# Antibody recognition of a YCII-related domain-containing protein

The target is a YCII-related domain-containing protein from Pseudomonadota.

Target sequence (residues cited without a prefix): MQFLCACYYDLDAFARFQPEDFKKLGEICAPHDARLKASGKVSLIGSLSLPNDFRTLRAQKNGAVTDEPGPYEQTRQPFGAFFIVEAENMDEAVRIARLHPGTHLGDMMAGGIEIRPIESLERL

Starting antibody Fv (heavy chain H: and light chain L:, each numbered sequentially): VH: EVQLVQSGAEVKKPGESLKISCKGSGYTSTNSWIGWVRQMPGKGLEWMGIITSYDLKARYSPSFQGQVTISADKSITTAYLQWSSLKASDTAMYYCARRIREYDEIFLHWGQGTLVTVSS VL: DIVMTQTPLSSPVTLGQPASISCRSSQSVQSALFVIKPYWLQQRPGQPPRLLIYEISKRHSGVPDRFSGSGAGTDFTLKISRVEAEDVGVYYCMQEFFYYITFGGGTKVEIK

Structure prediction before any mutation:
């Protein structure tokens, strides 16, 4: 069973960083990145661009499609990274997701990871 | 074709206000930020801050927070850099830059520069 | 702030010979959490900067293939395989980290 793990973070967290916070960020991320990859349970890892690179398409009643810059919904905590976990159930998916650096930063990034079961997946 | 055209050179006295502009053309107003960069005479590049097109929110380098104001019009075709009270140490070349993604390529377009001279 | 340390400060090069410019970031660009991909800029005398390389190694359209970028972790390199007279200028590494921009101190390439 596969799970989409969506990572969200506060874009403005870095405005509050002192120089030592950047060092701490690197010291936390590197070993946790390694543990996540070594688990054998993660099939994909993606780090996404920032919201200024996003495009949002919306279908309209008249059959037109609008194409607008930015995220689907304005937010301080945009969708910024993802990974796909292969696990037997949600409890295992949660244990694997706790390896991701996003769960070890305390409130430095003021974000979170949302774990969603994938109900259907097709490879083309 | 993308062009960034900045307002002309300025000669000012300490304590005067100033607002310079960067007008873009030849692109859609999507998927971009506009940033301002200072280059003091004979020195390197210093990032001052950026404004993102999708929400018009400015973010500043710590060194420039509270020293300048960055703004843009709604279409983000024109961005502005503004001082409320100039100092002689503000004498520099000021560049605007626009970072934009189109297809699979990133573009970083630069204005021609605006020379600001502040002297008594 | 993330610090970008650039070496050498000056690179006098014989015409037709290679040049190599290094940049070190105080923050690794490899993470499952975020992406940071350095750029390389060229500033010819009396001109604004221009983009050479984005995303570590991708040449911007119209940049000659004698320019190449590489790197991983905290260390990034710009190479010019054969320096030409038009390559004289100052080269900067640049990165963007959650809308925060940092530049290296610059490397002056000149013909000796």
């Amino acid at each position: 069973m596969q799970f989409l793990c969506a990572c969200y973070y506060d874009l403005d967290a870095f405005a509050r960083f002192q120089p030592e916070d950047f060092k701490k960020l690197g010291e936390i991320c590197a070993p946790h990145d390694a543990r996540l990859k070594a688990s054998g349970k993660v099939s994909l890892i993606g780090s996404l661009s920032l919201p200024n690179d996003f495009r949002t398409l919306r279908a309209q009643k008249n059959g037109a499609v609008t194409d607008e810059p930015g995220p689907y919904e304005q937010t301080r905590q945009p969708f910024g990274a993802f990974f796909i976990v292969e696990a037997e159930n949600m409890d295992e998916a949660v244990r694997i997701a706790r390896l991701h650096p996003g769960t070890h930063l305390g409130d430095m990034m003021a974000g979170g990871i949302e774990i969603r079961p994938i109900e259907s997946l097709e490879r083309l | 074709e993308v062009q960034l055209v900045q307002s002309g050179a300025e000669v000012k006295k300490p304590g005067e206000s100033l607002k310079i502009s960067c007008k873009g053309s030849g692109y859609t107003s999507t998927n971009s930020w506009i940033g301002w960069v200072r280059q003091m005479p004979g020195k390197g590049l210093e990032w001052m801050g950026i404004i993102t097109s999708y929400d018009l929110k400015a973010r500043y380098s710590p060194s420039f927070q509270g020293q300048v104001t960055i703004s843009a019009d709604k279409s983000i075709t024109t961005a502005y850099l503004q001082w409320s009270s100039l100092k002689a140490s503000d004498t520099a070349m000021y560049y605007c830059a626009r970072r934009i993604r189109e297809y699979d390529e990133i573009f970083l377009h630069w204005g021609q520069g605006t020379l600001v001279t502040v002297s008594s | 702030d993330i610090v970008m340390t650039q070496t050498p400060l000056s690179s006098p090069v014989t015409l037709g010979q290679p040049a190599s410019i290094s940049c070190r970031s105080s923050q690794s660009v490899q993470s499952a959490l975020f992406v940071i991909k350095p750029y390389w800029l060229q500033q010819r005398p009396g001109q604004p900067p221009r983009l050479l390389i984005y995303e570590i190694s991708k040449r911007h359209s119209g940049v000659p293939d004698r320019f190449s970028g590489s790197g991983a972790g905290t260390d990034f390199t710009l190479k010019i395989s054969r320096v030409e007279a038009e390559d004289v200028g100052v080269y900067y590494c640049m990165q963007e980290f959650f809308y925060y921009i940092t530049f290296g101190g610059g490397t002056k390439v000149e013909i000796k």

Nothing here has been assayed: all structures and effects on binding are a model's predictions.

## 1. H:K57H and L:A32R

The prediction for H:K57H with L:A32R: probably a much worse binder. The starting design remains the reference, the best design so far, on which each variant is built. There, H:K57 forms a salt bridge with D12, while L:A32 lies against H100 and P101 and hydrogen-bonds through its backbone to D33 and H100. The variant has no reliable pose. Lost charge pairing or crowding by arginine could be responsible.

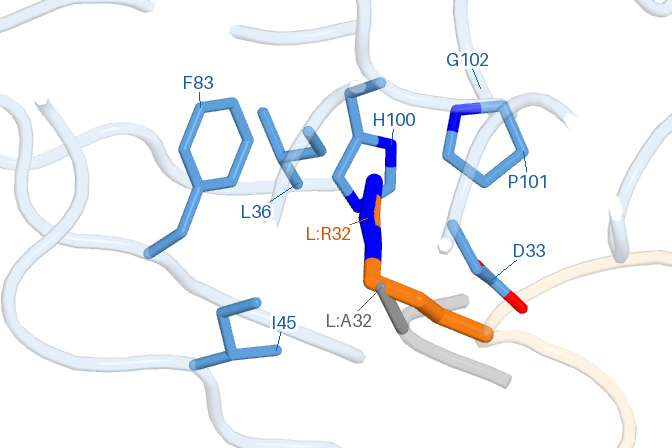
L:A32R overlaid on the reference pose near D33, H100 and P101, with the old side chain gray, the new one orange and target residues blue. Here and below, any dashes link polar atoms that lie close in one sampled model; the text follows the consensus of the predictions, so the two can differ.

## 2. H:R99L

H:R99L makes predicted binding weaker and is discarded. This CDR-H3 arginine pairs with the carboxylate of D53, whereas leucine finds no lasting partner. A hydrocarbon side chain apparently cannot replace that charge attraction.

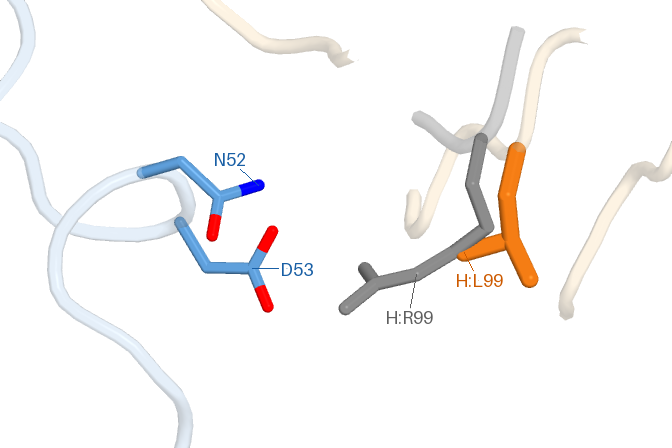
H:R99L beside target N52 and D53.

## 3. H:R101E and L:L33N

If the binder undergoes H:R101E and L:L33N, its complex is expected to form far less readily. The reference stands. In it, H:R101 also pairs with D53, and L:L33 touches H100. The variant cannot be placed with confidence. Glutamate may repel D53, and asparagine may be too polar for its surroundings, but the effects are not separated.

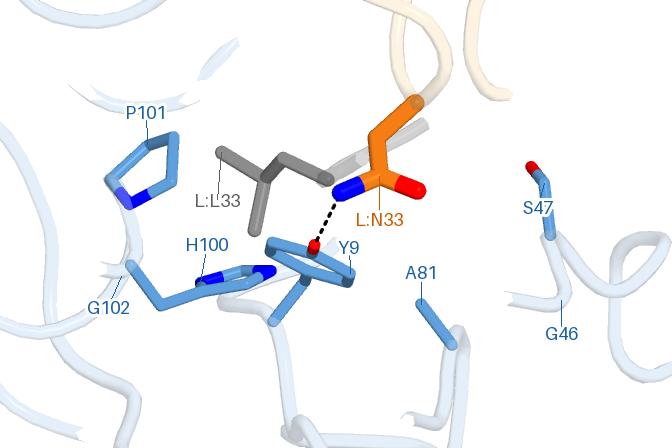
L:L33N among target Y9, S47 and H100.

## 4. L:F97T

L:F97T is modelled as a probably worse binder and is dropped. The CDR-L3 phenylalanine rests on F14, F22 and L25, a hydrophobic patch on the target's helices. Threonine keeps no steady contact, presumably being too short and polar.

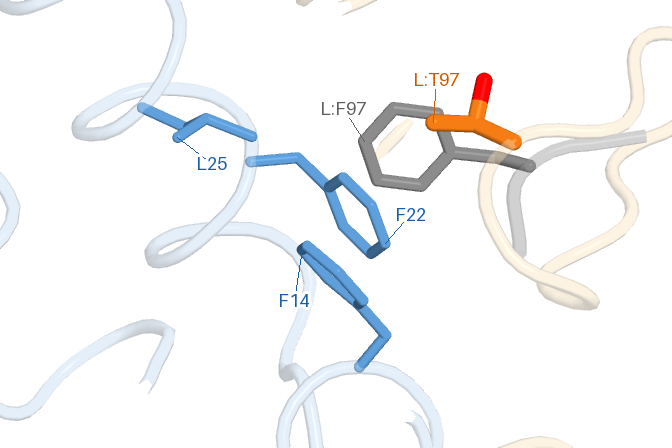
L:F97T facing target F14, F22 and L25.

## 5. L:Y99R

L:Y99R makes computed binding much weaker, so tyrosine stays. This CDR-L3 residue lies against L11, L50 and N52 and hydrogen-bonds to both the backbone and side chain of N52. With arginine, no dependable pose emerges. A flexible cation seems a poor substitute for a ring offering both nonpolar surface and a hydroxyl.

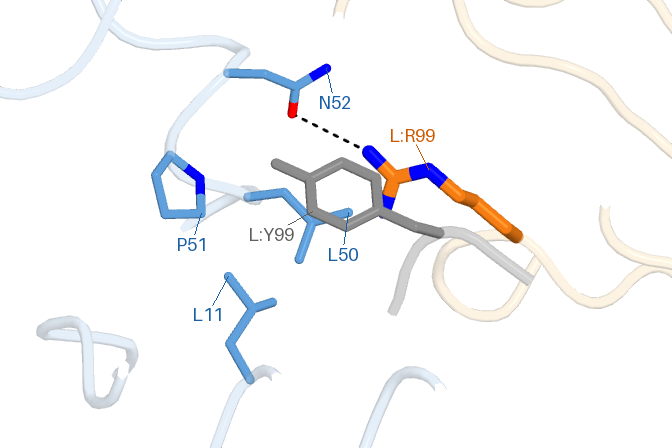
L:Y99R near target L11, L50 and N52.

## 6. L:L33F

With L:L33F, the complex is predicted to form more readily, and this variant becomes the reference. Leucine at this CDR-L1 position touches only H100. Phenylalanine also reaches C7, Y9, F14, L25, C29, P101, G102, L105 and M109, and its backbone hydrogen-bonds to Y9. The ring appears to fill a largely hydrophobic pocket. Elsewhere, H:P62 gains contact with P19, while the salt bridge from H:R59 to D12 is lost.

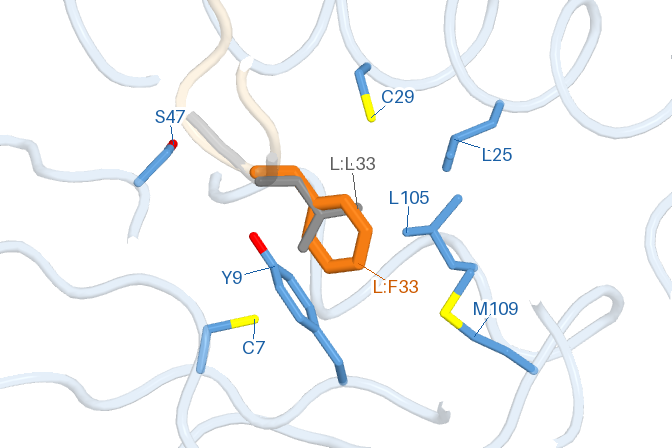
L:L33F among target C7, Y9, L25, C29, L105 and M109.

## 7. L:Q30R and L:V35N

The forecast for L:Q30R with L:V35N: probably a worse binder. Neither is kept. L:Q30 only grazes D33, while L:V35 sits against the strand residue S47. Neither replacement holds a contact, and the backbone hydrogen bond from L:S31 to S47 disappears, suggesting that CDR-L1 is less well seated.

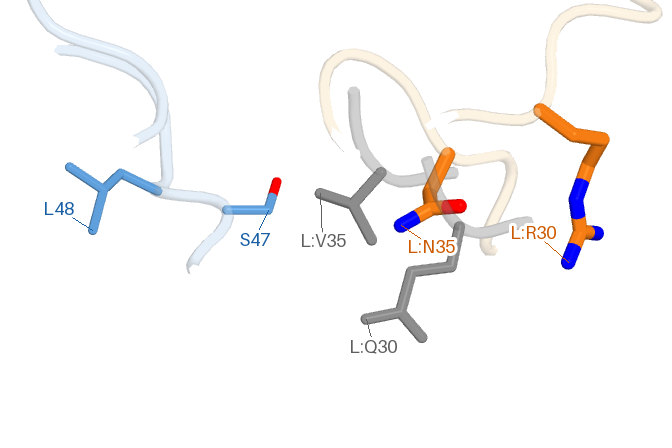
L:V35N and L:Q30R with target S47 and L48.

## 8. H:S29K and H:N31L

H:S29K and H:N31L together make predicted binding stronger, and both enter the reference. In CDR-H1, lysine reaches P69 where serine had no stable partner. H:N31 hydrogen-bonds to the F54 backbone and touches R55 and P69; leucine instead covers N52, P69 and G70. Added aliphatic surface around the proline may explain the gain, though neither mutation is tested alone.

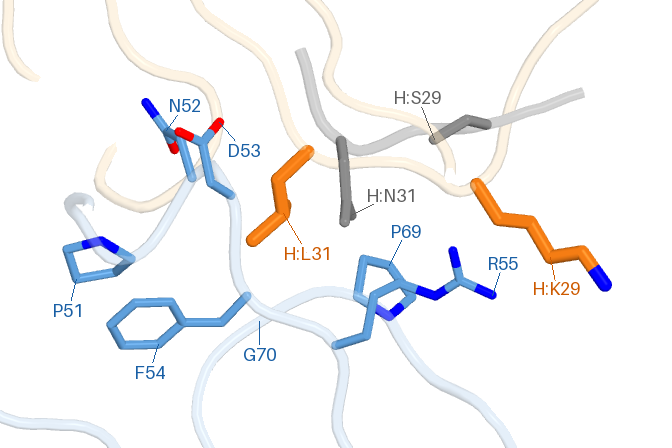
H:N31L and H:S29K near target N52, F54, P69 and G70.

## 9. L:F97T and L:Y100I

If the binder takes on L:F97T and L:Y100I, its complex is expected to form much less readily, so the reference is unchanged. Threonine again gives up F22 and L25, while L:I100 touches F14 in place of the tyrosine's partner, F22. H:L31 also loses N52 and P69. Uncovering F22 plausibly outweighs the gains elsewhere, which include a salt bridge from H:R101 to D53.

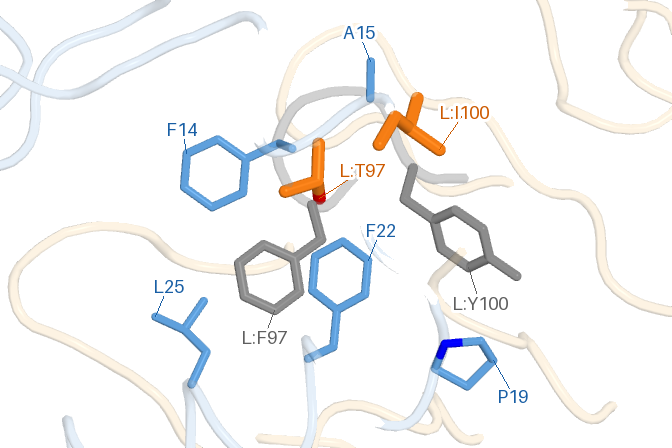
L:Y100I and L:F97T beside target F14, F22 and L25.

## 10. H:L31S and L:F33L

H:L31S with L:F33L is, by prediction, probably a far worse binder, and the pair is rejected. Serine hydrogen-bonds to the backbone of N52 and F54 but leaves P69 and G70. The restored L:L33 keeps Y9, H100 and L105 while losing the rest of the pocket. The new polar contacts seem unable to repay the lost packing.

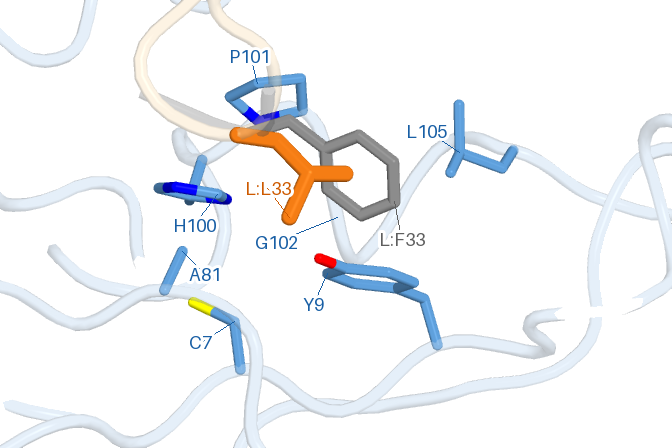
L:F33L among target C7, Y9, H100 and L105.

## 11. L:A32Y

L:A32Y makes modelled binding much weaker, and alanine is retained. Tyrosine still touches H100 but loses P101 and the backbone hydrogen bonds to D33 and H100. A bulky side chain probably keeps the loop from approaching closely, which would also fit the earlier variant containing L:A32R.

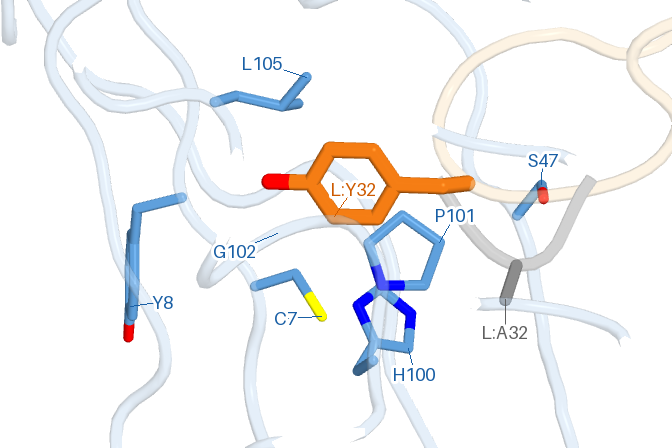
L:A32Y near target S47, H100 and P101.

## 12. L:F34Y and L:F97L

With L:F34Y and L:F97L, the complex is predicted to form more readily, giving a new reference. L:Y34 keeps L25 and C29 but loses G26 and a backbone hydrogen bond to S47. L:L97 keeps F22 and releases L25. These local losses do not explain the improvement. More distant changes may contribute: H:R101 pairs with D53 and L:D1 engages P19, although H:Y54 leaves P71 and Q74.

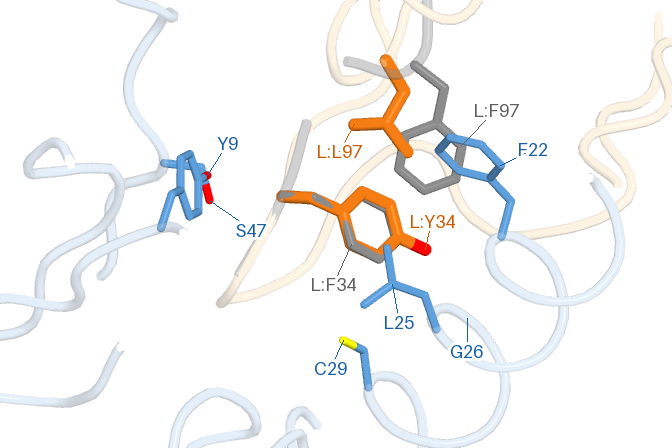
L:F34Y and L:F97L with target F22, L25, G26 and C29.

## 13. L:V29T and L:V35T

The prediction for L:V29T with L:V35T: probably a better binder. Both join the reference. Neither L:V29 nor L:T29 contacts the target steadily. L:T35 turns valine's simple contact with S47 into a hydrogen bond, while L:S31 loses its backbone bond to that serine and H:Y54 regains P71. Threonine adds a hydroxyl while preserving valine's branched shape, which may suit this site better than asparagine, though neither replacement is tested alone.

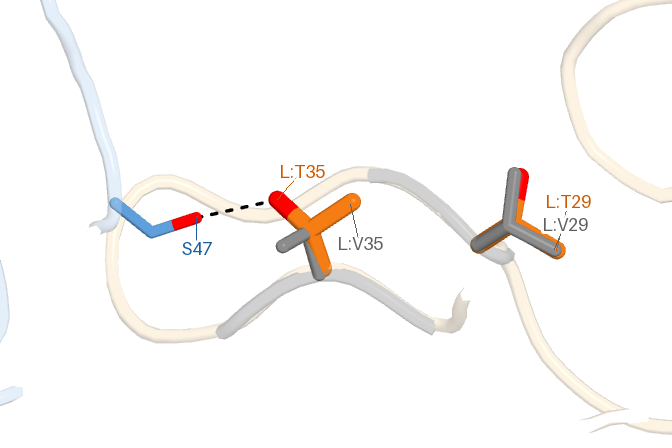
L:V35T and L:V29T with target S47.

## 14. L:F33I

L:F33I makes computed binding weaker, so phenylalanine stays. Isoleucine holds Y9, C29, P101, G102 and L105 but loses C7, F14, L25, H100, M109 and the backbone hydrogen bond to Y9. The salt bridge from H:D55 to R76 also goes. As with leucine, hydrophobicity without the ring's reach appears insufficient.

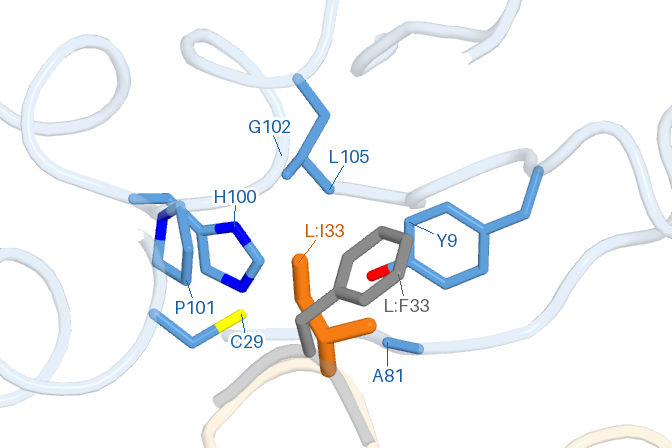
L:F33I among target Y9, C29, H100 and L105.

## 15. H:T52N and L:L97I

If the binder undergoes H:T52N and L:L97I, its complex is expected to form about as readily, and the reference is kept. The new CDR-H2 asparagine rests against target N52, which threonine only brushes. Isoleucine touches F22 as leucine does. H:R59 gains hydrogen bonds to the backbone of F14 and F17, while L:K37 loses its salt bridge with D53; these changes may cancel.

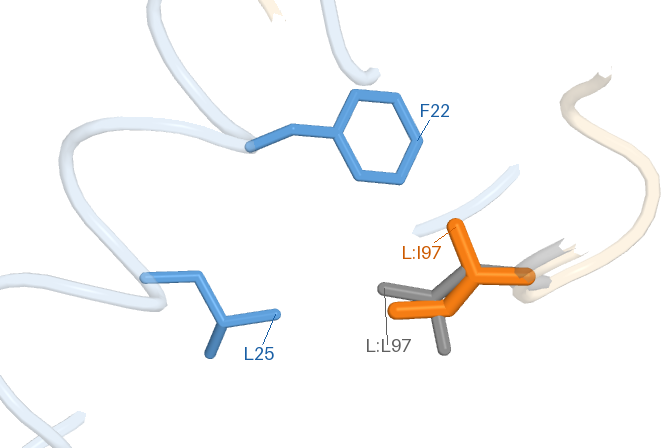
L:L97I beside target F22 and L25.

## What the predictions favor

The best design is variant 13, predicted to bind far better than the start, in a confidently modelled pose. It carries H:S29K, H:N31L, L:V29T, L:L33F, L:F34Y, L:V35T and L:F97L.

Final sequence: VH: EVQLVQSGAEVKKPGESLKISCKGSGYTKTLSWIGWVRQMPGKGLEWMGIITSYDLKARYSPSFQGQVTISADKSITTAYLQWSSLKASDTAMYYCARRIREYDEIFLHWGQGTLVTVSS VL: DIVMTQTPLSSPVTLGQPASISCRSSQSTQSAFYTIKPYWLQQRPGQPPRLLIYEISKRHSGVPDRFSGSGAGTDFTLKISRVEAEDVGVYYCMQELFYYITFGGGTKVEIK

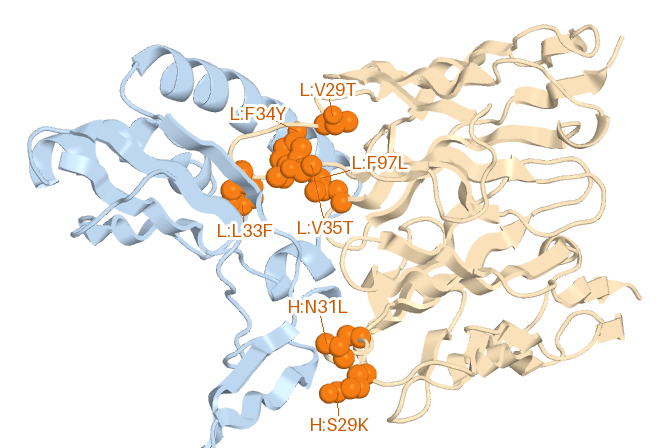
The final complex, with the target pale blue, the binder pale orange and side chains that differ from the start as orange spheres.

The predictions most clearly favor a large aromatic residue beside a small one in CDR-L1: L:F33 fills the pocket lined by Y9, C29 and L105, while L:A32 lets the backbone meet D33 and H100. They also favor a tyrosine, L:Y99, against L50 and N52, and a cation, H:R99, opposite D53. At L:97, phenylalanine, leucine or isoleucine can cover F22.

Paired mutations give more tentative support to the aliphatic surfaces of H:K29 and H:L31 near P69, the hydroxyl of L:T35 at S47, and the positive charges of H:K57 and H:R101 near D12 and D53, respectively.

The predictions disfavor bulk at L:32, smaller side chains at L:33, a short polar residue at L:97, arginine at L:99, and removal of the positive charge facing D53.